Q: The target is the phosphocarrier protein HPr from a spirochete, a small protein of bacterial sugar uptake, and its sequence is: MSRSGFAIIKSDRGIHARPSSEIAREALKYKSNITITYKGKSANAKDVLQLIILELFKDEKVEIIASGPDENEAFEVIKSILEKDFKFD
The binder is a 91-residue minibinder, and its starting sequence is: SSLKEDLENQYDLMRRVVKKVLEEGDPAADDILKDFASTLANKLEKIFKKFGGAEKEGAKVVKEVEEIFKDVDKENVKEKLEEVGEVLMAV

Predicted complex (target, then binder):
Amino acid sequence: MSRSGFAIIKSDRGIHARPSSEIAREALKYKSNITITYKGKSANAKDVLQLIILELFKDEKVEIIASGPDENEAFEVIKSILEKDFKFD
Amino acid sequence: SSLKEDLENQYDLMRRVVKKVLEEGDPAADDILKDFASTLANKLEKIFKKFGGAEKEGAKVVKEVEEIFKDVDKENVKEKLEEVGEVLMAV
Repeated sequence: MSRSGFAIIKSDRGIHARPSSEIAREALKYKSNITITYKGKSANAKDVLQLIILELFKDEKVEIIASGPDENEAFEVIKSILEKDFKFD
Repeated sequence: SSLKEDLENQYDLMRRVVKKVLEEGDPAADDILKDFASTLANKLEKIFKKFGGAEKEGAKVVKEVEEIFKDVDKENVKEKLEEVGEVLMAV
């Protein structure tokens, strides 16, 4: 079983190094595996290096899949961060 | 793939992402680089586990990598990356 859904990237600079670090730090608080996928490319949300290489830009629709005992909380938090508007990059 | 290939791929990935962080110039670069170091250590540990007989030696390598990156910042990261590269090449 898993929780899946989508996020739309809001930040003008996309999910660059600082947002990627924030995602990974928060994802590490959860037991669930969390995967972010865009156009067939995937990143483990706990792995800041994979997130940066994914190169997510504004307005891109990405899939989040969280699987584990805290999957619903993990999903909602990661979606929130992905959709955050990082104005002062 | 082999142990050496997996180590080289992770080292190359680390070099690429460090370059991106330094080019971005974010005021939080030092904290971001510390996150990279922790992530690399975890990935190296998993690589050594994948090649079962290397697990004990891998723990020593991971500890050395962690020590090299202990006080990483944007000014010293390139030098520390070279040190990590030498450690991984010696494996």
Which part of the target does it sit on?

A: On a patch built from two helical stretches and the loops beside them. One stretch carries the target's Ala17, Arg18, Ser21 and Arg25, with Arg13 and His16 in the loop just before it. The other carries Val48, Leu49, Gln50, Ile52 and Ile53, flanked by Asp47 and Glu55. So there is a greasy ridge with basic residues to one side and an acid at each end. The binder covers it with its first two helices and the loop between them. Everything said here about structure and binding is computed from models; none of it has been tested in the lab.

Q: Start with Glu24, in the binder's first helix. Its side chain hydrogen-bonds to the backbone of the target's Ala17 and also rests against His16. Suppose someone swapped in E24R. Would that be an upgrade for binding?

A: No, a downgrade by prediction, and a large one. The model no longer settles on a reliable placement for the binder, so there are no new contacts to read with any trust. The likely reason is the loss of the acid: arginine reverses the charge at a spot where the target offers basic residues. The starting design remains the incumbent.

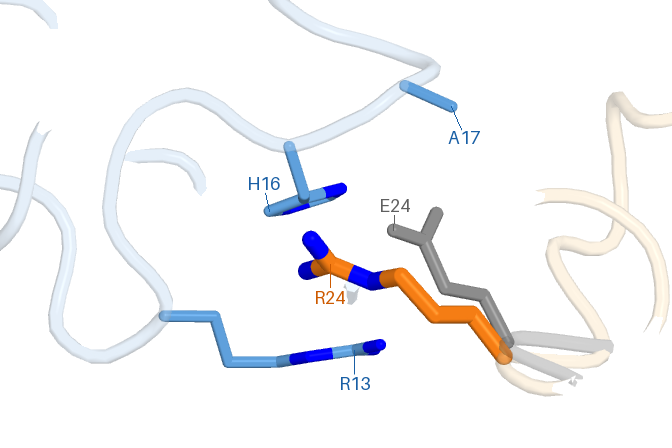
Close-up of E24R laid onto the earlier design's pose, with the old side chain in gray, the new one in orange and the target's Arg13, His16 and Ala17 in blue. Throughout, dashed lines are the polar contacts of just the one model drawn; the text goes by what most predictions agree on, which may be fewer bonds.

Q: Next is Ala28, in the loop between the binder's first two helices. It only grazes the target's Arg18. Tell me whether A28M affects how the binder binds the target.

A: It seems to: predicted binding improves. Met28 now lies against Arg18, where alanine was too short to do much. The gain probably comes from that added contact, since a long, flexible side chain can cover the carbon-rich part of an arginine. A28M is carried forward as the new incumbent.

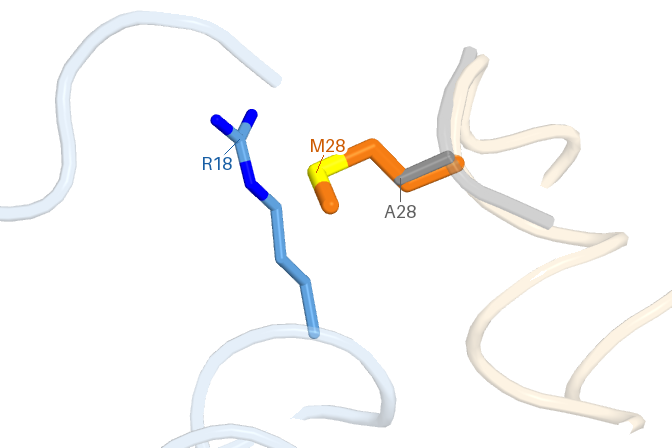
Close-up of A28M beside the target's Arg18.

Q: Now Asp35, in the second helix. It hydrogen-bonds to the target's Ser21 and forms a salt bridge with Arg25, which it also packs against. Does D35V improve binding, or is it a liability?

A: It's a liability, and the predicted loss is large. Once again the model finds no dependable pose, so Val35's own contacts can't be judged. A plausible reason is that valine can neither pair with Arg25's charge nor hydrogen-bond to Ser21 through its side chain, and it is too small to offer much in return. The incumbent keeps Asp35.

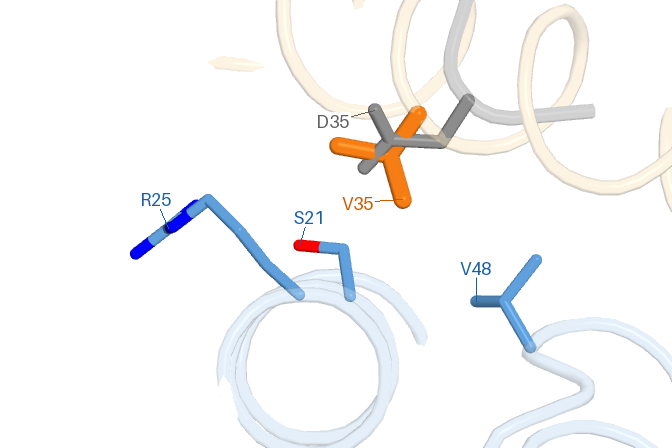
Close-up of D35V near the target's Ser21, Arg25 and Val48.

Q: Val17 is in the middle of the first helix, resting on the target's Leu49 and Ile52. Tell me if V17A, which trims that side chain, compromises binding.

A: It doesn't; it is predicted to strengthen it. Ala17 itself touches less, keeping only Leu49. Nearby, though, the binder's Lys20 gains contact with the target's Ile53 and Glu55, while Lys43 on the second helix stops packing against Asp47. The smaller residue may let the first helix settle better, with the neighbors making up for what position 17 gives away. V17A joins A28M in the incumbent.

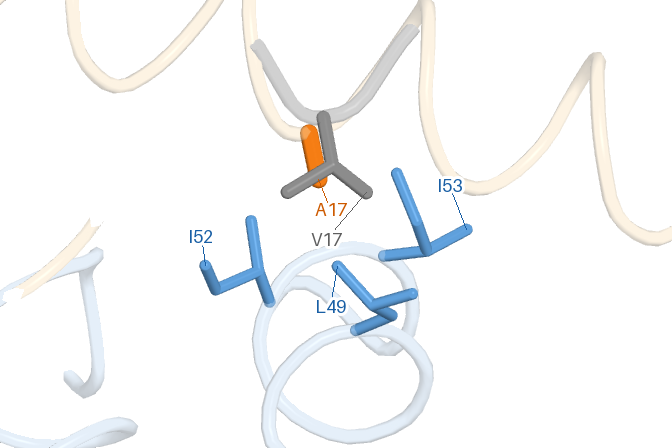
Close-up of V17A facing the target's Leu49, Ile52 and Ile53.

Q: That brings up Lys20, one turn further along the same helix. It now lies over the target's Ile52 and Ile53 and forms a salt bridge with Glu55. Claim: the K20W variant is a better binder than the incumbent. Agree or disagree?

A: Disagree; it is predicted to bind far worse. Trp20 still covers both isoleucines, but the contact with Glu55 is gone. Tryptophan has no positive charge to offer that acid, and its bulk may also be hard to fit. Greasy contact alone doesn't seem to pay for the missing salt bridge, so Lys20 stays.

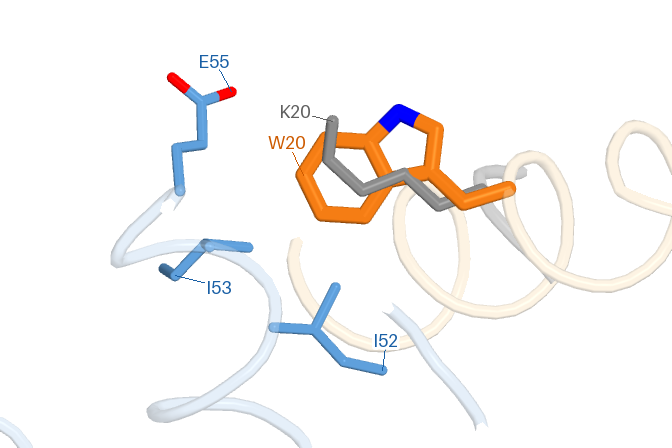
Close-up of K20W at the target's Ile52, Ile53 and Glu55.

Q: In the connecting loop, Asp26 packs against the target's Arg18 and forms a salt bridge with it. Predict the consequence of D26Q for target engagement.

A: Probably weaker engagement, by a wide margin. Gln26 turns up hydrogen-bonded to the target's His16 instead, and the binder's Asp35 loses its hydrogen bond to Ser21. Glutamine is polar but uncharged, so it can't replace the salt bridge, and the new hydrogen bond appears to be poor compensation. The incumbent is unchanged.

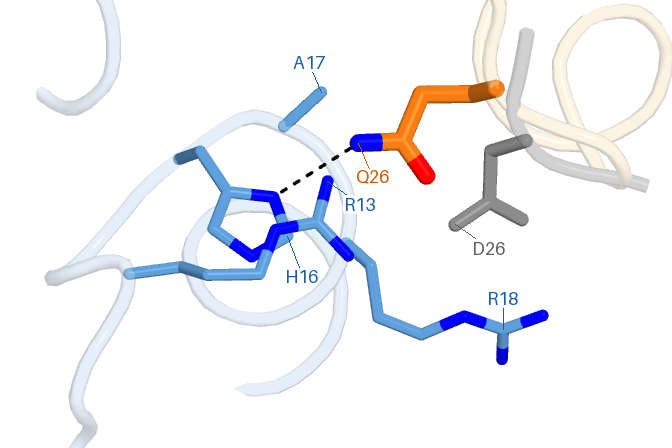
Close-up of D26Q near the target's Arg13, His16, Ala17 and Arg18.

Q: Phe36, in the second helix, sits on the greasy ridge against the target's Val48, Leu49 and Ile52. Suppose someone swapped in F36M. Would that be an upgrade for binding?

A: Yes, an upgrade in the predictions. Met36 touches the same three residues, so the list of contacts doesn't explain the gain. One possibility is that methionine's flexible chain fits the ridge more easily than a rigid aromatic ring. F36M is kept, and the incumbent now carries A28M, V17A and F36M.

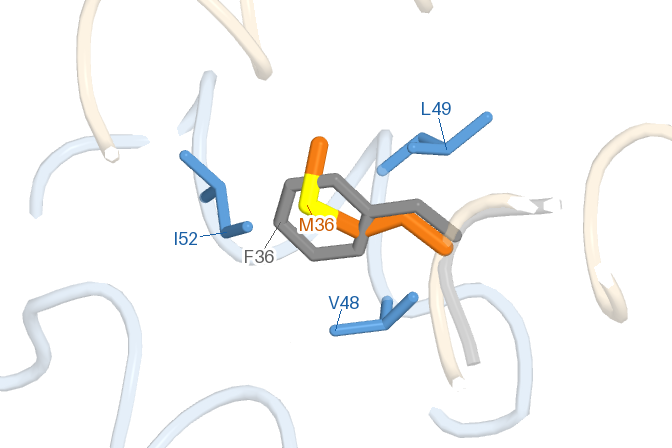
Close-up of F36M on the target's Val48, Leu49 and Ile52.

Q: Lys60 is in the third helix and has no lasting contact with the target. Tell me whether K60R affects how the binder binds the target.

A: It doesn't appear to; predicted binding is about the same. Arg60 makes no lasting contact either. The swap keeps the positive charge and happens away from the interface, so little change is what one would expect. The incumbent stands.

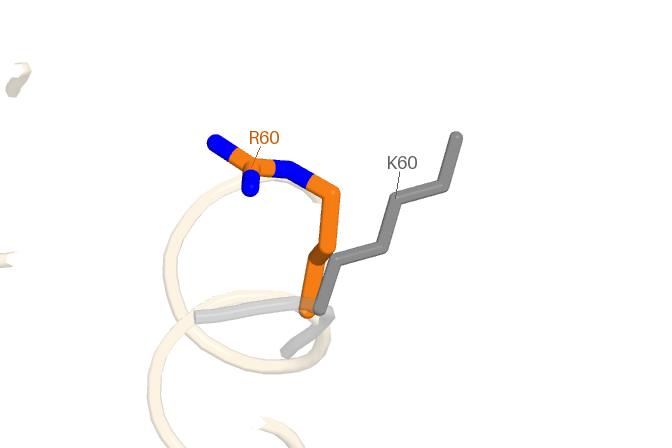
Close-up of K60R, with no target residue close enough to be drawn.

Q: Asp12, near the start of the first helix, also has no steady contact with the target. Does D12N improve binding, or is it a liability?

A: Neither; it's neutral as far as the model can tell. Asn12 stays clear of the target just as Asp12 did. Removing a negative charge here seems to matter little, presumably because nothing on the target depends on it. The incumbent keeps Asp12.

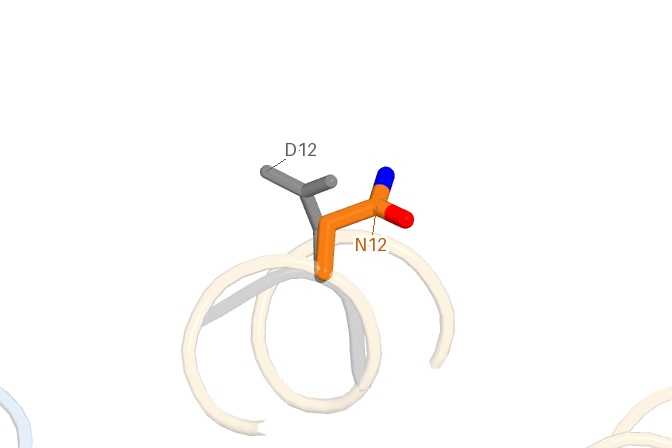
Close-up of D12N, with no target residue near enough to be drawn.

Q: Back to position 17, now an alanine, which in the incumbent touches the target's Leu49 and Ile52. Tell me if A17M compromises binding.

A: Yes, binding is compromised, and the predicted drop is large. Met17 makes more contact of its own, adding Ile53 to Leu49 and Ile52. Its neighbors pay for it: the binder's Arg16 and Lys20 both come off Ile53, and Lys20 no longer packs against Glu55. Together with the earlier gain from V17A, this suggests that bulk at this position crowds the helix. Ala17 stays.

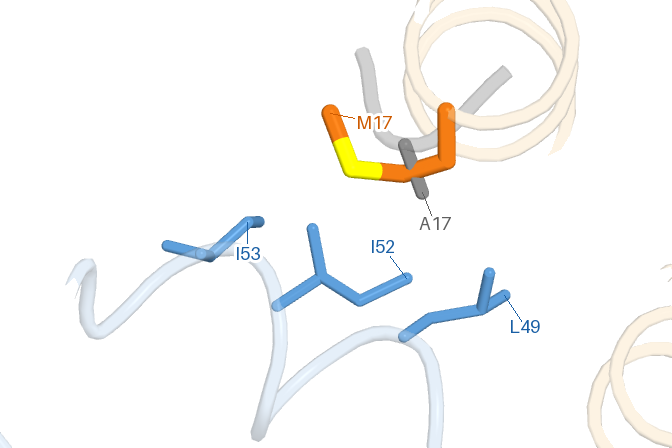
Close-up of A17M against the target's Leu49, Ile52 and Ile53.

Q: Asp31, at the start of the second helix, comes close to the target's Arg25 without really engaging it. Claim: the D31R variant is a better binder than the incumbent. Agree or disagree?

A: Disagree; the prediction puts it about equal. Arg31 does pack against Arg25, but that places two positive charges side by side. The extra contact and the repulsion may roughly cancel. The incumbent keeps Asp31.

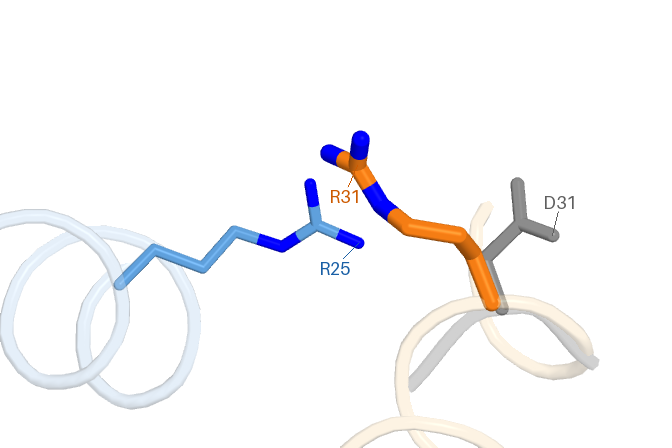
Close-up of D31R beside the target's Arg25.

Q: Position 36 again. Met36 covers the target's Val48, Leu49 and Ile52. Predict the consequence of M36V for target engagement.

A: Probably weaker engagement, a clear loss though not among the largest. Val36 keeps Val48 and Leu49 but no longer reaches Ile52, and the binder's Met14 comes away from Leu49. The binder's Asp26 and Pro27 pick up contact with the target's Phe88, which doesn't seem to make up the difference. Valine is probably too short to span this part of the ridge. Met36 stays.

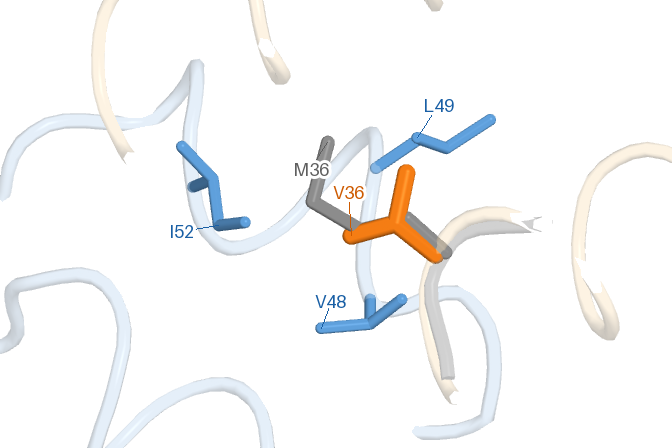
Close-up of M36V at the target's Val48, Leu49 and Ile52.

Q: Position 35 again, where Asp35 holds its hydrogen bond to the target's Ser21 and its salt bridge with Arg25. This time the replacement is large and aromatic. Suppose someone swapped in D35Y. Would that be an upgrade for binding?

A: No, more of a wash in the predictions. Tyr35 gives up both polar contacts but spreads over the target's Ser21, Ala24, Arg25 and Val48. Elsewhere, the binder's Ala17 gains Ile53, while Met36 loses Val48. A broad aromatic surface may replace what the charge supplied, which the smaller valine apparently could not. With no predicted gain, the incumbent keeps Asp35.

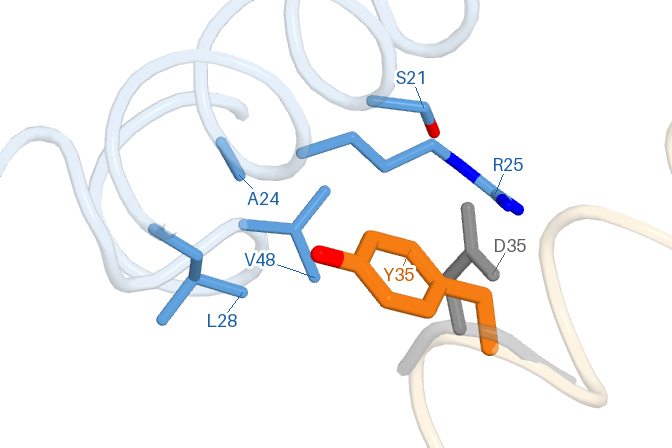
Close-up of D35Y, with the target's Ser21, Ala24, Arg25 and Val48 among the residues drawn.

Q: Met28, in the loop, now rests on the target's Arg18. Tell me whether M28L affects how the binder binds the target.

A: It doesn't appear to; predicted binding holds level. Leu28 packs on Arg18 as well. The two side chains are similar in size and greasiness, so either probably covers the arginine well enough. The incumbent keeps Met28.

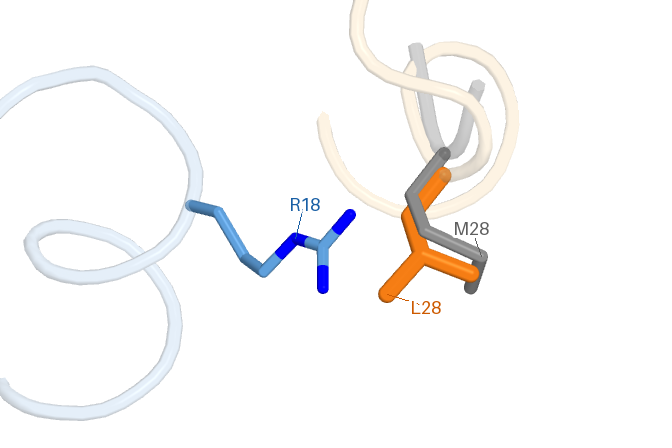
Close-up of M28L beside the target's Arg18.

Q: Return to Glu24, whose side chain still hydrogen-bonds to the backbone of the target's Ala17. Asparagine is polar too, only shorter and uncharged. Does E24N improve binding, or is it a liability?

A: It's a liability, with a large predicted loss. Asn24 merely brushes the target's Arg13 and His16, and the hydrogen bond to Ala17 is gone. Being polar is evidently not enough here; the shorter side chain, the missing charge or both could be to blame. The incumbent keeps Glu24.

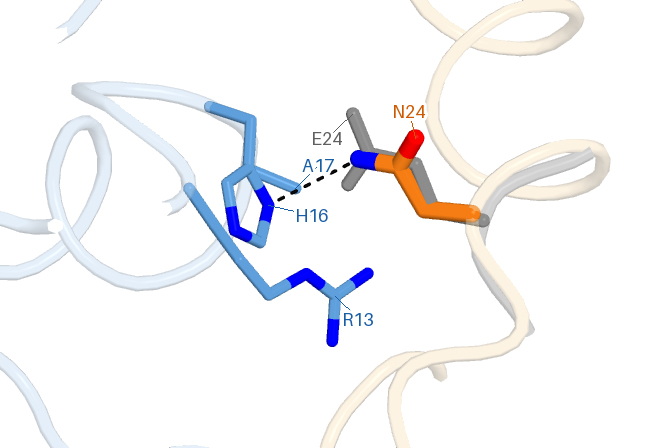
Close-up of E24N near the target's Arg13, His16 and Ala17.

Q: And Asp31 once more, still only skirting the target's Arg25. Tell me if D31T compromises binding.

A: No, binding is predicted to stay intact. Thr31 grazes Arg25 much as Asp31 did. Because the original acid was hardly engaged, losing its charge probably costs little. The incumbent doesn't change.

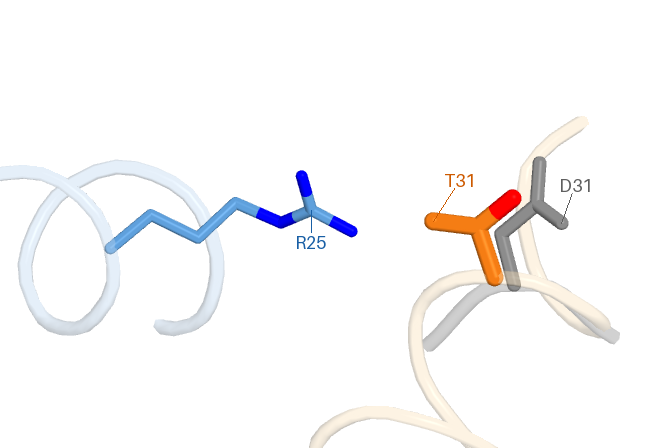
Close-up of D31T beside the target's Arg25.

Q: One more at Glu24, with its hydrogen bond to Ala17's backbone, this time trading the acid for a greasy side chain. Claim: the E24L variant is a better binder than the incumbent. Agree or disagree?

A: Disagree; it is predicted to bind far worse. Leu24 packs against the target's His16, but its side chain can't form the hydrogen bond to Ala17. Arginine, asparagine and leucine have now all failed here in the predictions, so the acid itself looks important. Glu24 stays.

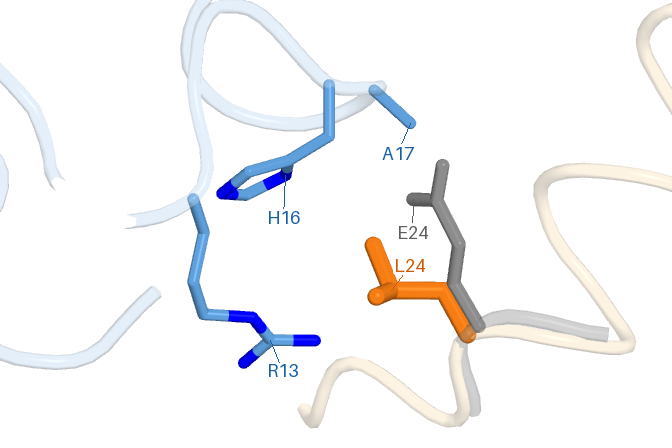
Close-up of E24L near the target's Arg13, His16 and Ala17.

Q: Leu13, early in the first helix, packs on the target's Leu49 and Ile53. Predict the consequence of L13M for target engagement.

A: Probably no change in engagement. Met13 holds on to Leu49 but trades Ile53 for Gln50. Both side chains are greasy and of similar size, which likely explains the even result. The incumbent keeps Leu13.

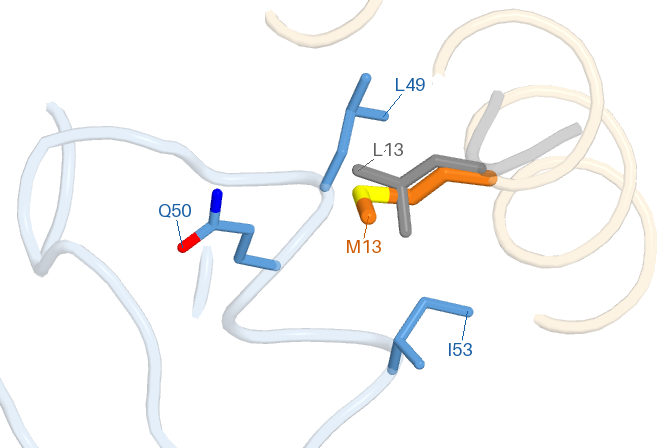
Close-up of L13M at the target's Leu49, Gln50 and Ile53.

Q: So which design finishes on top?

A: The incumbent with A28M, V17A and F36M, which is predicted to bind far better than the starting design. Its sequence is: SSLKEDLENQYDLMRRAVKKVLEEGDPMADDILKDMASTLANKLEKIFKKFGGAEKEGAKVVKEVEEIFKDVDKENVKEKLEEVGEVLMAV

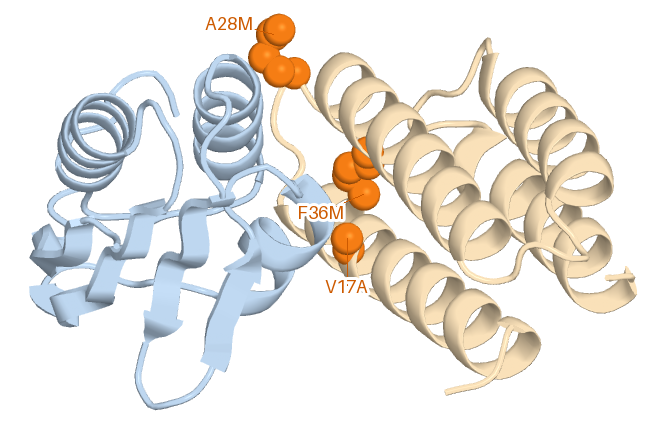
The whole final complex, with the target in pale blue, the binder in pale orange and the side chains that differ from the start shown as orange spheres.

Q: What does this target want from a binder?

A: The predictions favor matching charge around the rim and careful fit along the greasy ridge. Near the target's Ala17 and His16, position 24 calls for glutamate; all three replacements cost a great deal. Asp26 belongs opposite Arg18, though glutamine is the only alternative tried. Lys20 should stay to pair with Glu55 while lying over Ile52 and Ile53, again judging from one replacement.

Position 35 is more forgiving than it first looks. Aspartate works through Ser21 and Arg25, and tyrosine does about as well by covering more surface, but valine fares badly.

On the ridge, more contact isn't always better. Position 17 favors small alanine over valine, and methionine is much worse. Position 36 favors methionine over both phenylalanine and valine, while position 13 accepts leucine or methionine. In the loop, position 28 does well with a mid-sized greasy residue over Arg18, either methionine or leucine.

What to avoid, then, is removing the charged partners at 20, 24 and 26, or adding bulk at 17. Changes at 12, 31 and 60 seem to matter little. Ile32, Thr39 and Lys43 also touch the target in the final model, but no mutation tests them, so their importance remains open.